# Tuning a nanobody against a rhodanese-like protein

The target is a rhodanese-like domain-containing protein from Nitrososphaerota, and the sequence shown may be just one domain of it.

Target sequence: MVKTINADELKKNRKNYVLIDVREQEELLGGNIRDSIHLPLGQLIRKARKTEKEEFGPEERHHLFLVLTKQVDVKKSLGKKICMYCSFGYRGSIAADELVKSGIKADIVNLEGGFAAWENHNGNSGTKTY

Starting nanobody: QVQLQESGGGLVQAGGSLRLSCTASGRTSSLKTMGWFRQAPGKEREFVATVILKGGITDYADSVKGRFTISRDNAKNTVYLQMNSLKPEDTAVYYCAADPDLAGSREEDYDYWGQGTQVTVSS

This is the structural model for those sequences.
């Protein structure tokens, strides 16, 4: 099924991830994870599906997906994993599954518990370690 | 090893239309992406549109979506920018750009550039 990462693990390994906030624009008023890119779930799915041309292999789909986000330095991002998040994890799980189904060759994970868990981790030292 | 030649610029009234062309010559078989950027006086050069030559995938700046259409003719090594519903804000020098790799909205990702063609939209 969809792979996950918890907030403790993500914080330790933050540099290894392109982090994608799949919430709607209005939800960002309550904050977001620093240096994440914003790509609401519907837009993410549309961009992933654009890469689903027969002439594109999995590595090209990954490259093109990053290009289509228009929010990253693609060369620096190609070696990174991709982590989705939403408020509580549900939409992030859908987003991760959709990238995998589009044949994008990357390590793709969902942030367990979403932004809510990320906020609690910043206040709770040592609460989760896996 | 690739030269880009733009054409089709000029003066047009607001609400009007204009079609730009860009033809690549030289080692064109290596190209994967072509696109358009523009620069108004006193502003930074900005992305307008791009097309991935393999597969024909296009992308646009938000400011031109619905008004501009990029298309390609791979047999002629040419891309076009159809500009409809032109506004005075579209006044700029338009540059064709091309790259041997997959590229998008970042000008830094393009190896080859044309000389530019002036588009002036009068009110």
């Amino acid at each position: 099924m969809v792979k996950t990462i918890n907030a403790d693990e993500l914080k330790k390994n933050r540099k290894n991830y392109v982090l994608i906030d799949v919430r709607e624009q209005e939800e960002l008023l309550g904050g977001n994870i620093r240096d994440s890119i914003h790509l609401p779930l519907g837009q993410l799915i549309r961009k992933a599906r654009k890469t689903e041309k027969e002439e594109f292999g999995p590595e090209e789909r990954h490259h093109l997906f990053l290009v289509l986000t228009k929010q990253v330095d693609v060369k620096k991002s190609l070696g990174k994993k991709i982590c989705m998040y939403c408020s509580f994890g549900y939409r992030g799980s859908i987003a991760a599954d959709e990238l995998v189904k589009s044949g994008i060759k990357a390590d793709i994970v969902n942030l367990e518990g979403g932004f809510a868990a990320w906020e609690n981790h910043n206040g709770n030292s040592g609460t989760k370690t896996y | 090893q690739v030269q880009l030649q733009e054409s089709g610029g000029g003066l047009v009234q607001a609400g009007g239309s204009l079609r730009l062309s860009c033809t690549a010559s030289g080692r064109t078989s290596s190209l994967k992406t072509m696109g358009w950027f523009r620069q108004a006086p006193g502003k930074e050069r900005e992305f307008v549109a791009t097309v991935i030559l393999k597969g024909g995938i296009t992308d646009y700046a938000d400011s031109v979506k619905g008004r501009f259409t990029i298309s390609r003719d791979n047999a002629k090594n040419t891309v076009y920018l159809q500009m409809n519903s032109l506004k005075p804000e579209d006044t700029a020098v338009y540059y064709c750009a091309a790259d041997p790799d997959l590229a998008g909205s970042r000008e830094e990702d393009y190896d080859y550039w044309g000389q530019g063609t002036q588009v002036t939209v009068s009110s």

The site spans helices and loops. Target Phe56, Leu64 and Leu68 offer a hydrophobic surface, accompanied by His63 and by charged residues such as Glu60, Lys70, Asp73 and Lys75. Numbering is sequential along each chain, with no antibody scheme applied.

All structures and binding effects described here come from computational prediction, not from laboratory measurement. Each variant is built on and compared with the best design so far, called the reference.

## CDR2 and its CDR3 neighbours

What does I52L do, given that binder Ile52 in CDR2 rests against target Leu64?

Prediction: The modelled interaction gets much weaker, and the variant cannot be placed reliably. Leucine is also hydrophobic, so the branching of isoleucine may matter for the fit.

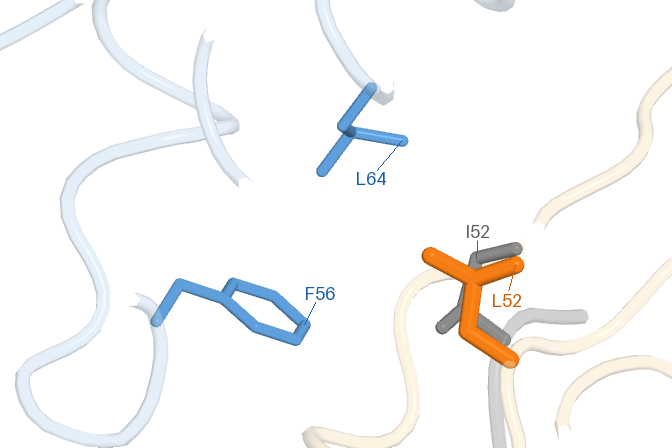
I52L near target Phe56 and Leu64, with the old side chain gray, the new one orange and target residues blue. Here and below, any dashes link polar atoms that lie close in one sampled model; some don't hold up in repeat predictions, and the text doesn't count them.

Binder Lys54 touches target Glu55 and Phe56, hydrogen-bonds to the Glu55 backbone and forms a salt bridge with Glu60. The backbone of binder Gly55 bonds to target Lys53, and binder Asp101 grazes target His63. How do K54R, G55A and D101T fare together?

Prediction: The variant is predicted to bind more weakly. No dependable binding geometry emerges, and no single substitution can be blamed.

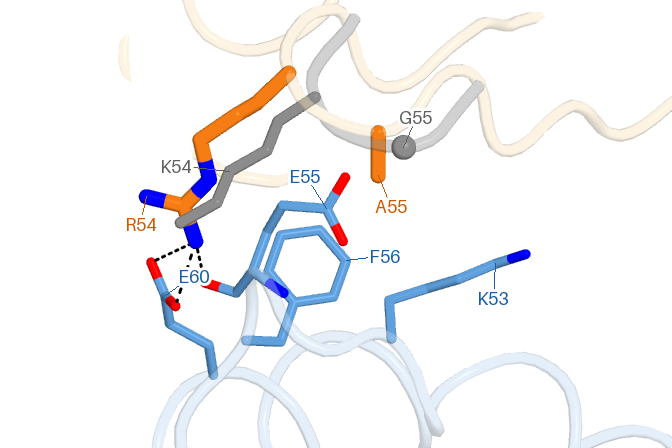
K54R and G55A with target Lys53, Glu55, Phe56 and Glu60.

Binder Asp59 contacts target Leu68 and pairs with Lys70, while binder Leu102 meets target His63 through packing and a backbone hydrogen bond. What if D59W and L102T accompany I52L, beside target Leu64?

Prediction: A large predicted loss follows, with the binder's position uncertain. I52L alone does similar damage, so this says little about the other two.

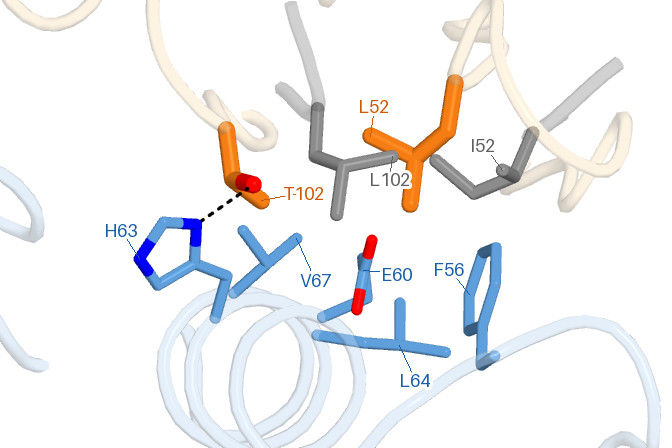
L102T and I52L near target His63 and Leu64.

What happens when I52R brings a charged side chain to the contact with target Leu64?

Prediction: This is predicted to be strongly deleterious, and no trustworthy complex forms. With leucine and arginine both faring badly, the spot probably favors isoleucine's shape as well as its nonpolar character.

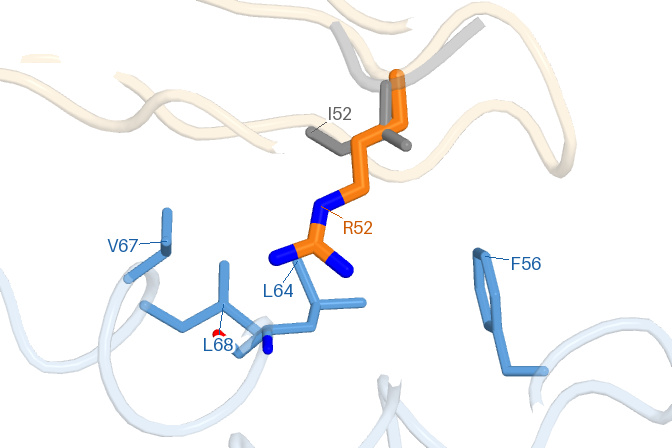
I52R overlaid on the reference pose, near target Phe56, Leu64, Val67 and Leu68.

## CDR3 and the stretch from target Glu60 to Lys75

Binder Asp59 lies against target Leu68 and Lys70, binder Leu102 against target His63, and binder Ser105 against target Lys70. What comes of D59L, L102Y and S105V?

Prediction: Predicted affinity is higher, and this variant replaces the start as the reference. Binder Tyr102 keeps the backbone bond to target His63, packs against Glu60, His63 and Leu64, and hydrogen-bonds to Glu60. Binder Leu59 and Val105 preserve the earlier packing. The salt bridge to target Lys70 passes to binder Asp62, while binder Thr58 loses a backbone bond to target Lys50.

Tyrosine's broad ring and polar tip plausibly suit this mixed surface, although the three substitutions share the credit.

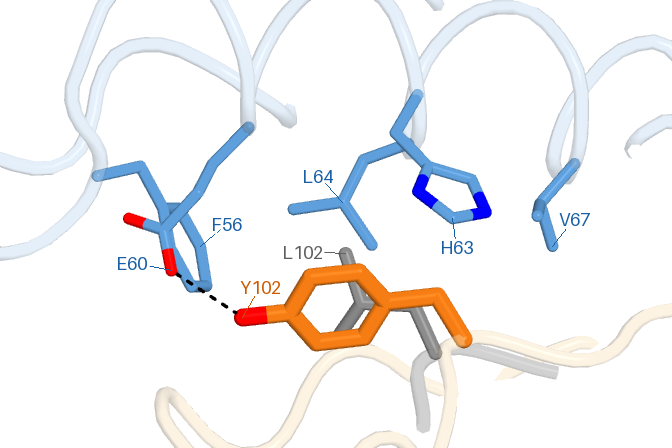
L102Y among target Phe56, Glu60, His63, Leu64 and Val67.

Binder Arg106 forms a salt bridge with target Asp73, whereas binder Leu53 and Asp111 make no lasting target contact. How does the design respond to L53W, R106G and D111E?

Prediction: The modelled interaction gets stronger, and all three substitutions enter the reference. Binder Trp53 and Glu111 still lack steady contacts, and Gly106 only brushes target Gln71 and Val72. Elsewhere, binder Asp99 gains a salt bridge to target Lys75, binder Gly55 adds a backbone bond to target Glu55, and binder Ile57 settles against target Leu64. Binder Leu59 leaves target Leu68 and Lys70. The benefit may come indirectly, through a shift in how the loops sit.

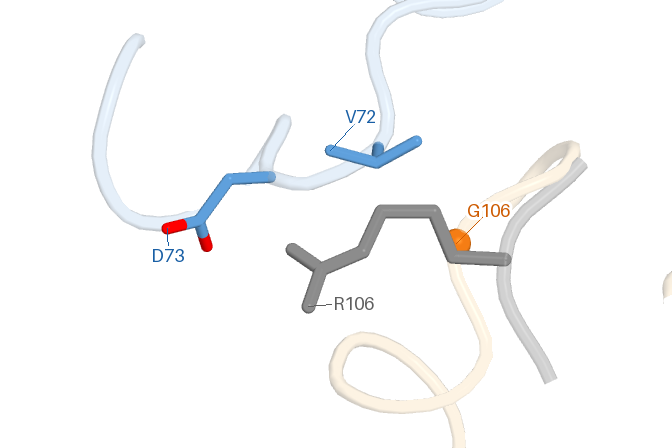
R106G beside target Val72 and Asp73.

## Around target Glu60 and His63

Binder Lys54 and Asp99 pair with target Glu60 and Lys75 respectively, and binder Tyr102 covers target Glu60, His63 and Leu64. What is the effect of K54L, D99G and Y102S?

Prediction: Predicted affinity is far lower, with no reliable placement. Removing two charged partners and an aromatic ring at once probably strips away too much interface.

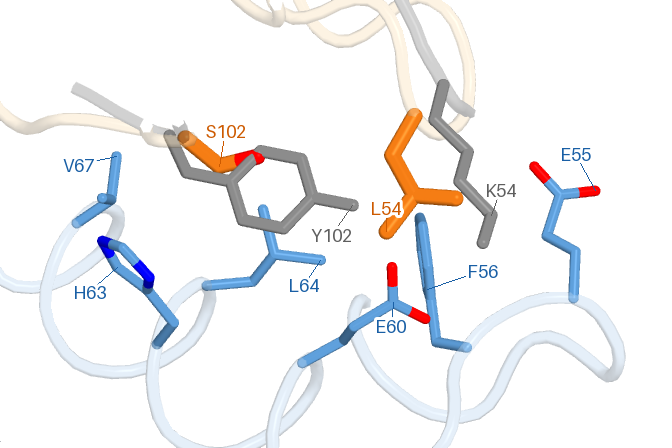
Y102S and K54L superimposed on the reference pose, with target Glu55, Phe56, Glu60 and His63.

Binder Gly55 makes backbone bonds to target Lys53 and Glu55, and binder Gly106 skims target Gln71 and Val72. What if G55D and G106S join Y102N, which replaces the ring against target His63?

Prediction: The variant is predicted to bind much more weakly, and its orientation is unresolved. Asparagine may be too small to stand in for tyrosine, though either glycine replacement could also contribute.

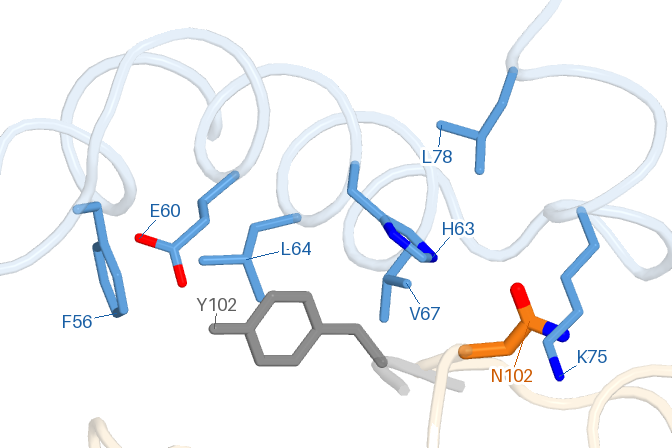
Y102N laid onto the reference pose, near target Glu60, His63 and Leu64.

Binder Ile57 leans on target Phe56 and Leu64. How does I57L fare with G55P and Y102R, which alter the binder residues bonded to target Lys53 and Glu60?

Prediction: The result is a large predicted loss, without a credible binding arrangement. Proline restricts the backbone, leucine changes the branching and arginine replaces a ring with a charge, so any of them might be responsible.

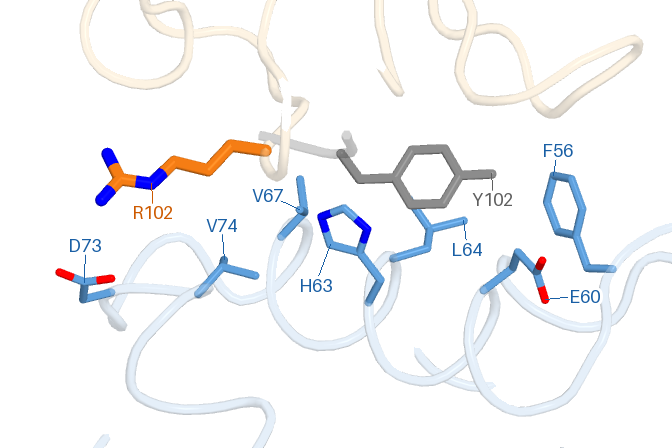
Y102R with target Phe56, Glu60, His63 and Leu64.

Binder Asp101 now packs against target His63, while binder Lys54 and Asp99 hold their salt bridges to target Glu60 and Lys75. What do K54R, D99I and D101Y do?

Prediction: The combination is predicted to be highly deleterious, leaving the contacts undefined. Losing the charge facing target Lys75, or crowding His63, are possible causes.

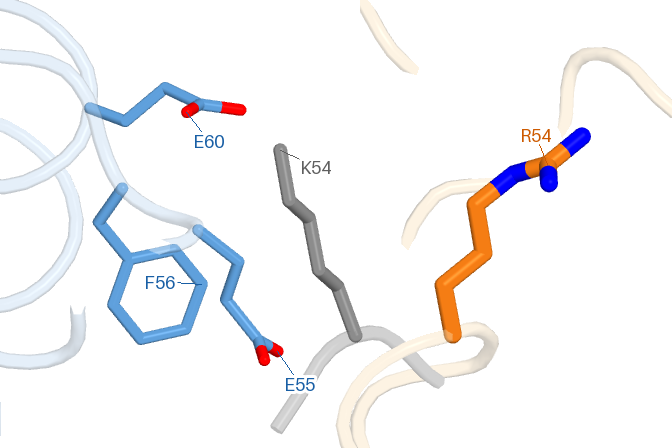
K54R overlaid on the reference pose, beside target Glu55, Phe56 and Glu60.

What does Y102R do alone, where binder Tyr102 contacts the target's acidic Glu60 along with His63 and Leu64?

Prediction: The modelled interaction gets far weaker, and the binder finds no convincing position. Arginine could in principle pair with glutamate, but that apparently cannot replace the fit of the tyrosine ring and its hydroxyl.

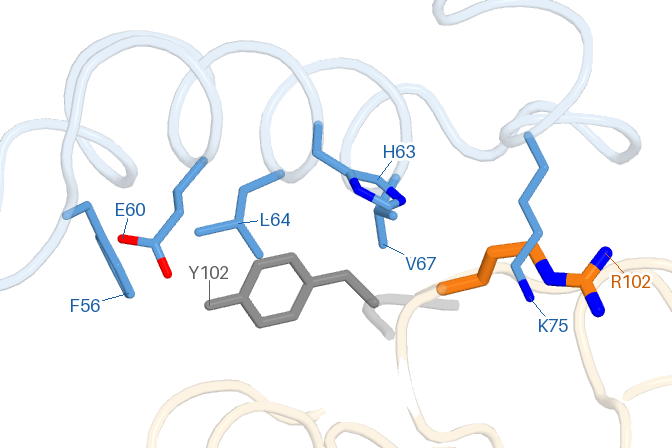
Y102R superimposed on the reference pose, near target Glu60, His63 and Leu64.

## The CDR2 turn by target Phe56, and nearby CDR3

Binder Lys54 touches target Glu55 and Phe56 and has polar links to Glu60 and the Glu55 backbone. What follows from K54L by itself?

Prediction: Predicted affinity is lower. Binder Leu54 keeps the packing but makes neither polar link, and binder Gly55 loses its bond to target Glu55. The likely cost is giving up these interactions with nothing in return.

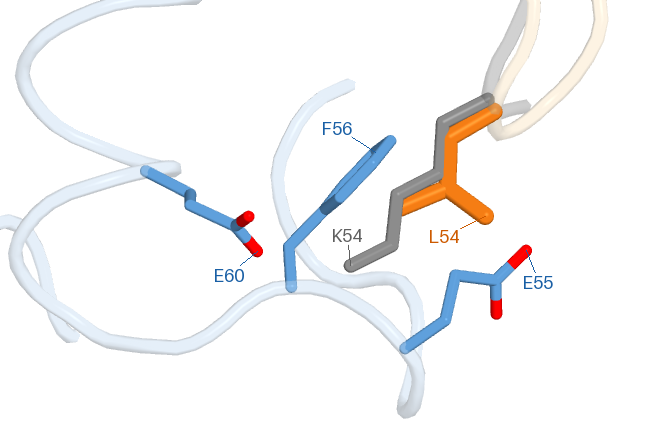
K54L with target Glu55, Phe56 and Glu60.

Binder Gly55 engages target Lys53 and Glu55 through its backbone. What does adding a methyl group with G55A do?

Prediction: The variant is predicted to bind more tightly and becomes the reference. Binder Ala55 keeps the bond to target Lys53 and now nestles against Phe56 and Leu64. Binder Ile57 reaches target Leu68, and binder Glu108 pairs with target Lys76. Binder Lys54 loses its polar links to target Glu55 and Glu60, suggesting that better hydrophobic packing can outweigh them.

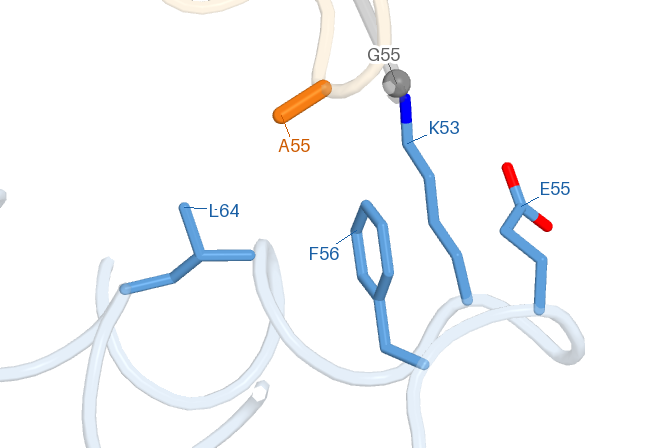
G55A among target Lys53, Glu55, Phe56 and Leu64.

Binder Lys54 now only grazes target Lys53, Glu55 and Phe56, and binder Ala55 sits on target Phe56 and Leu64. Binder Glu108 pairs with target Lys76 but lies near the like-charged Asp73. How do K54R, A55V and E108Y fare?

Prediction: They bring a predicted loss. Binder Arg54 has no stable contact, and Val55 keeps the packing without the bond to target Lys53. Binder Tyr108 merely brushes target Asp73, and binder Asp109 stops packing against target Lys75. The missing salt bridge and backbone bond may explain the decline.

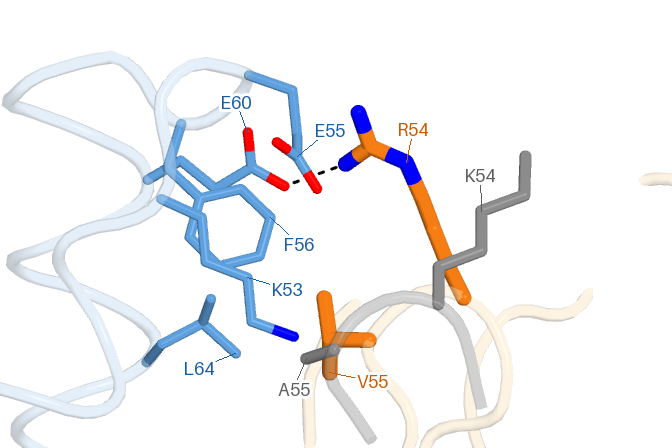
A55V and K54R near target Lys53, Phe56 and Leu64.

Binder Asp101 rests against target His63. What does D101T do on its own?

Prediction: It is predicted to be beneficial and is kept. Binder Thr101 makes only glancing contact with target His63 and Lys75, which does not explain the gain. Since G55A and D101T each help separately, K54R is the likeliest cause of their earlier joint loss, although the surrounding sequence differs.

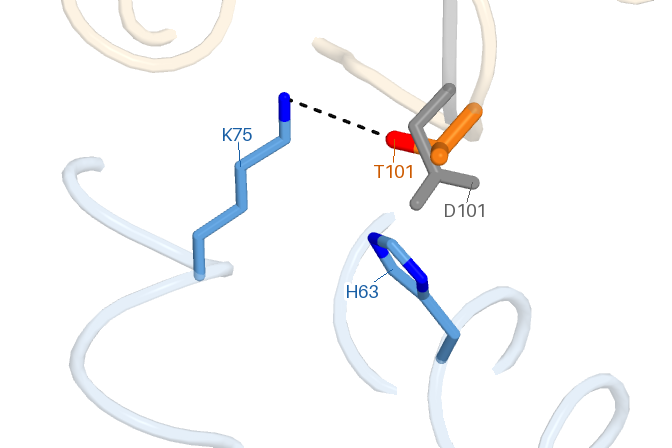
D101T beside target His63 and Lys75.

## The whole interface

This last variant is the best overall, with a much stronger modelled interaction than the start and a confidently predicted interface. It carries L53W, G55A, D59L, D101T, L102Y, S105V, R106G and D111E.

Final nanobody: QVQLQESGGGLVQAGGSLRLSCTASGRTSSLKTMGWFRQAPGKEREFVATVIWKAGITLYADSVKGRFTISRDNAKNTVYLQMNSLKPEDTAVYYCAADPTYAGVGEEDYEYWGQGTQVTVSS

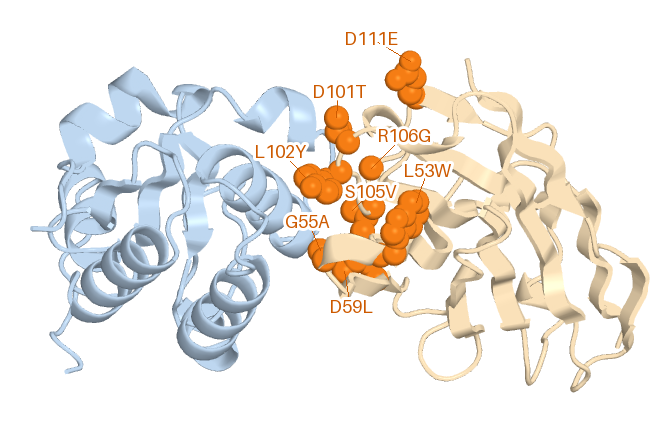
The final complex, with the target pale blue, the binder pale orange and side chains that differ from the start as orange spheres.

The predictions favor closely fitted nonpolar side chains in CDR2: binder Ile52 on target Leu64, binder Ala55 on target Phe56 and Leu64, and binder Ile57 on target Leu68. Lysine remains the preferred choice at binder position 54, beside target Phe56. In CDR3 they favor Tyr102 across target Glu60, His63 and Leu64, with threonine rather than aspartate at binder position 101.

Complementary charges surround this core. Binder Lys32, Asp99 and Glu108 pair with target Glu60, Lys75 and Lys76 respectively, while binder Asp109 hydrogen-bonds to the backbone of target Val74 and Lys75.

The predictions argue most directly against I52L, I52R and Y102R, and less strongly against K54L. They also disfavor K54R, small polar residues at binder position 102 and removal of binder Asp99 or Glu108, though that evidence comes only from combined substitutions.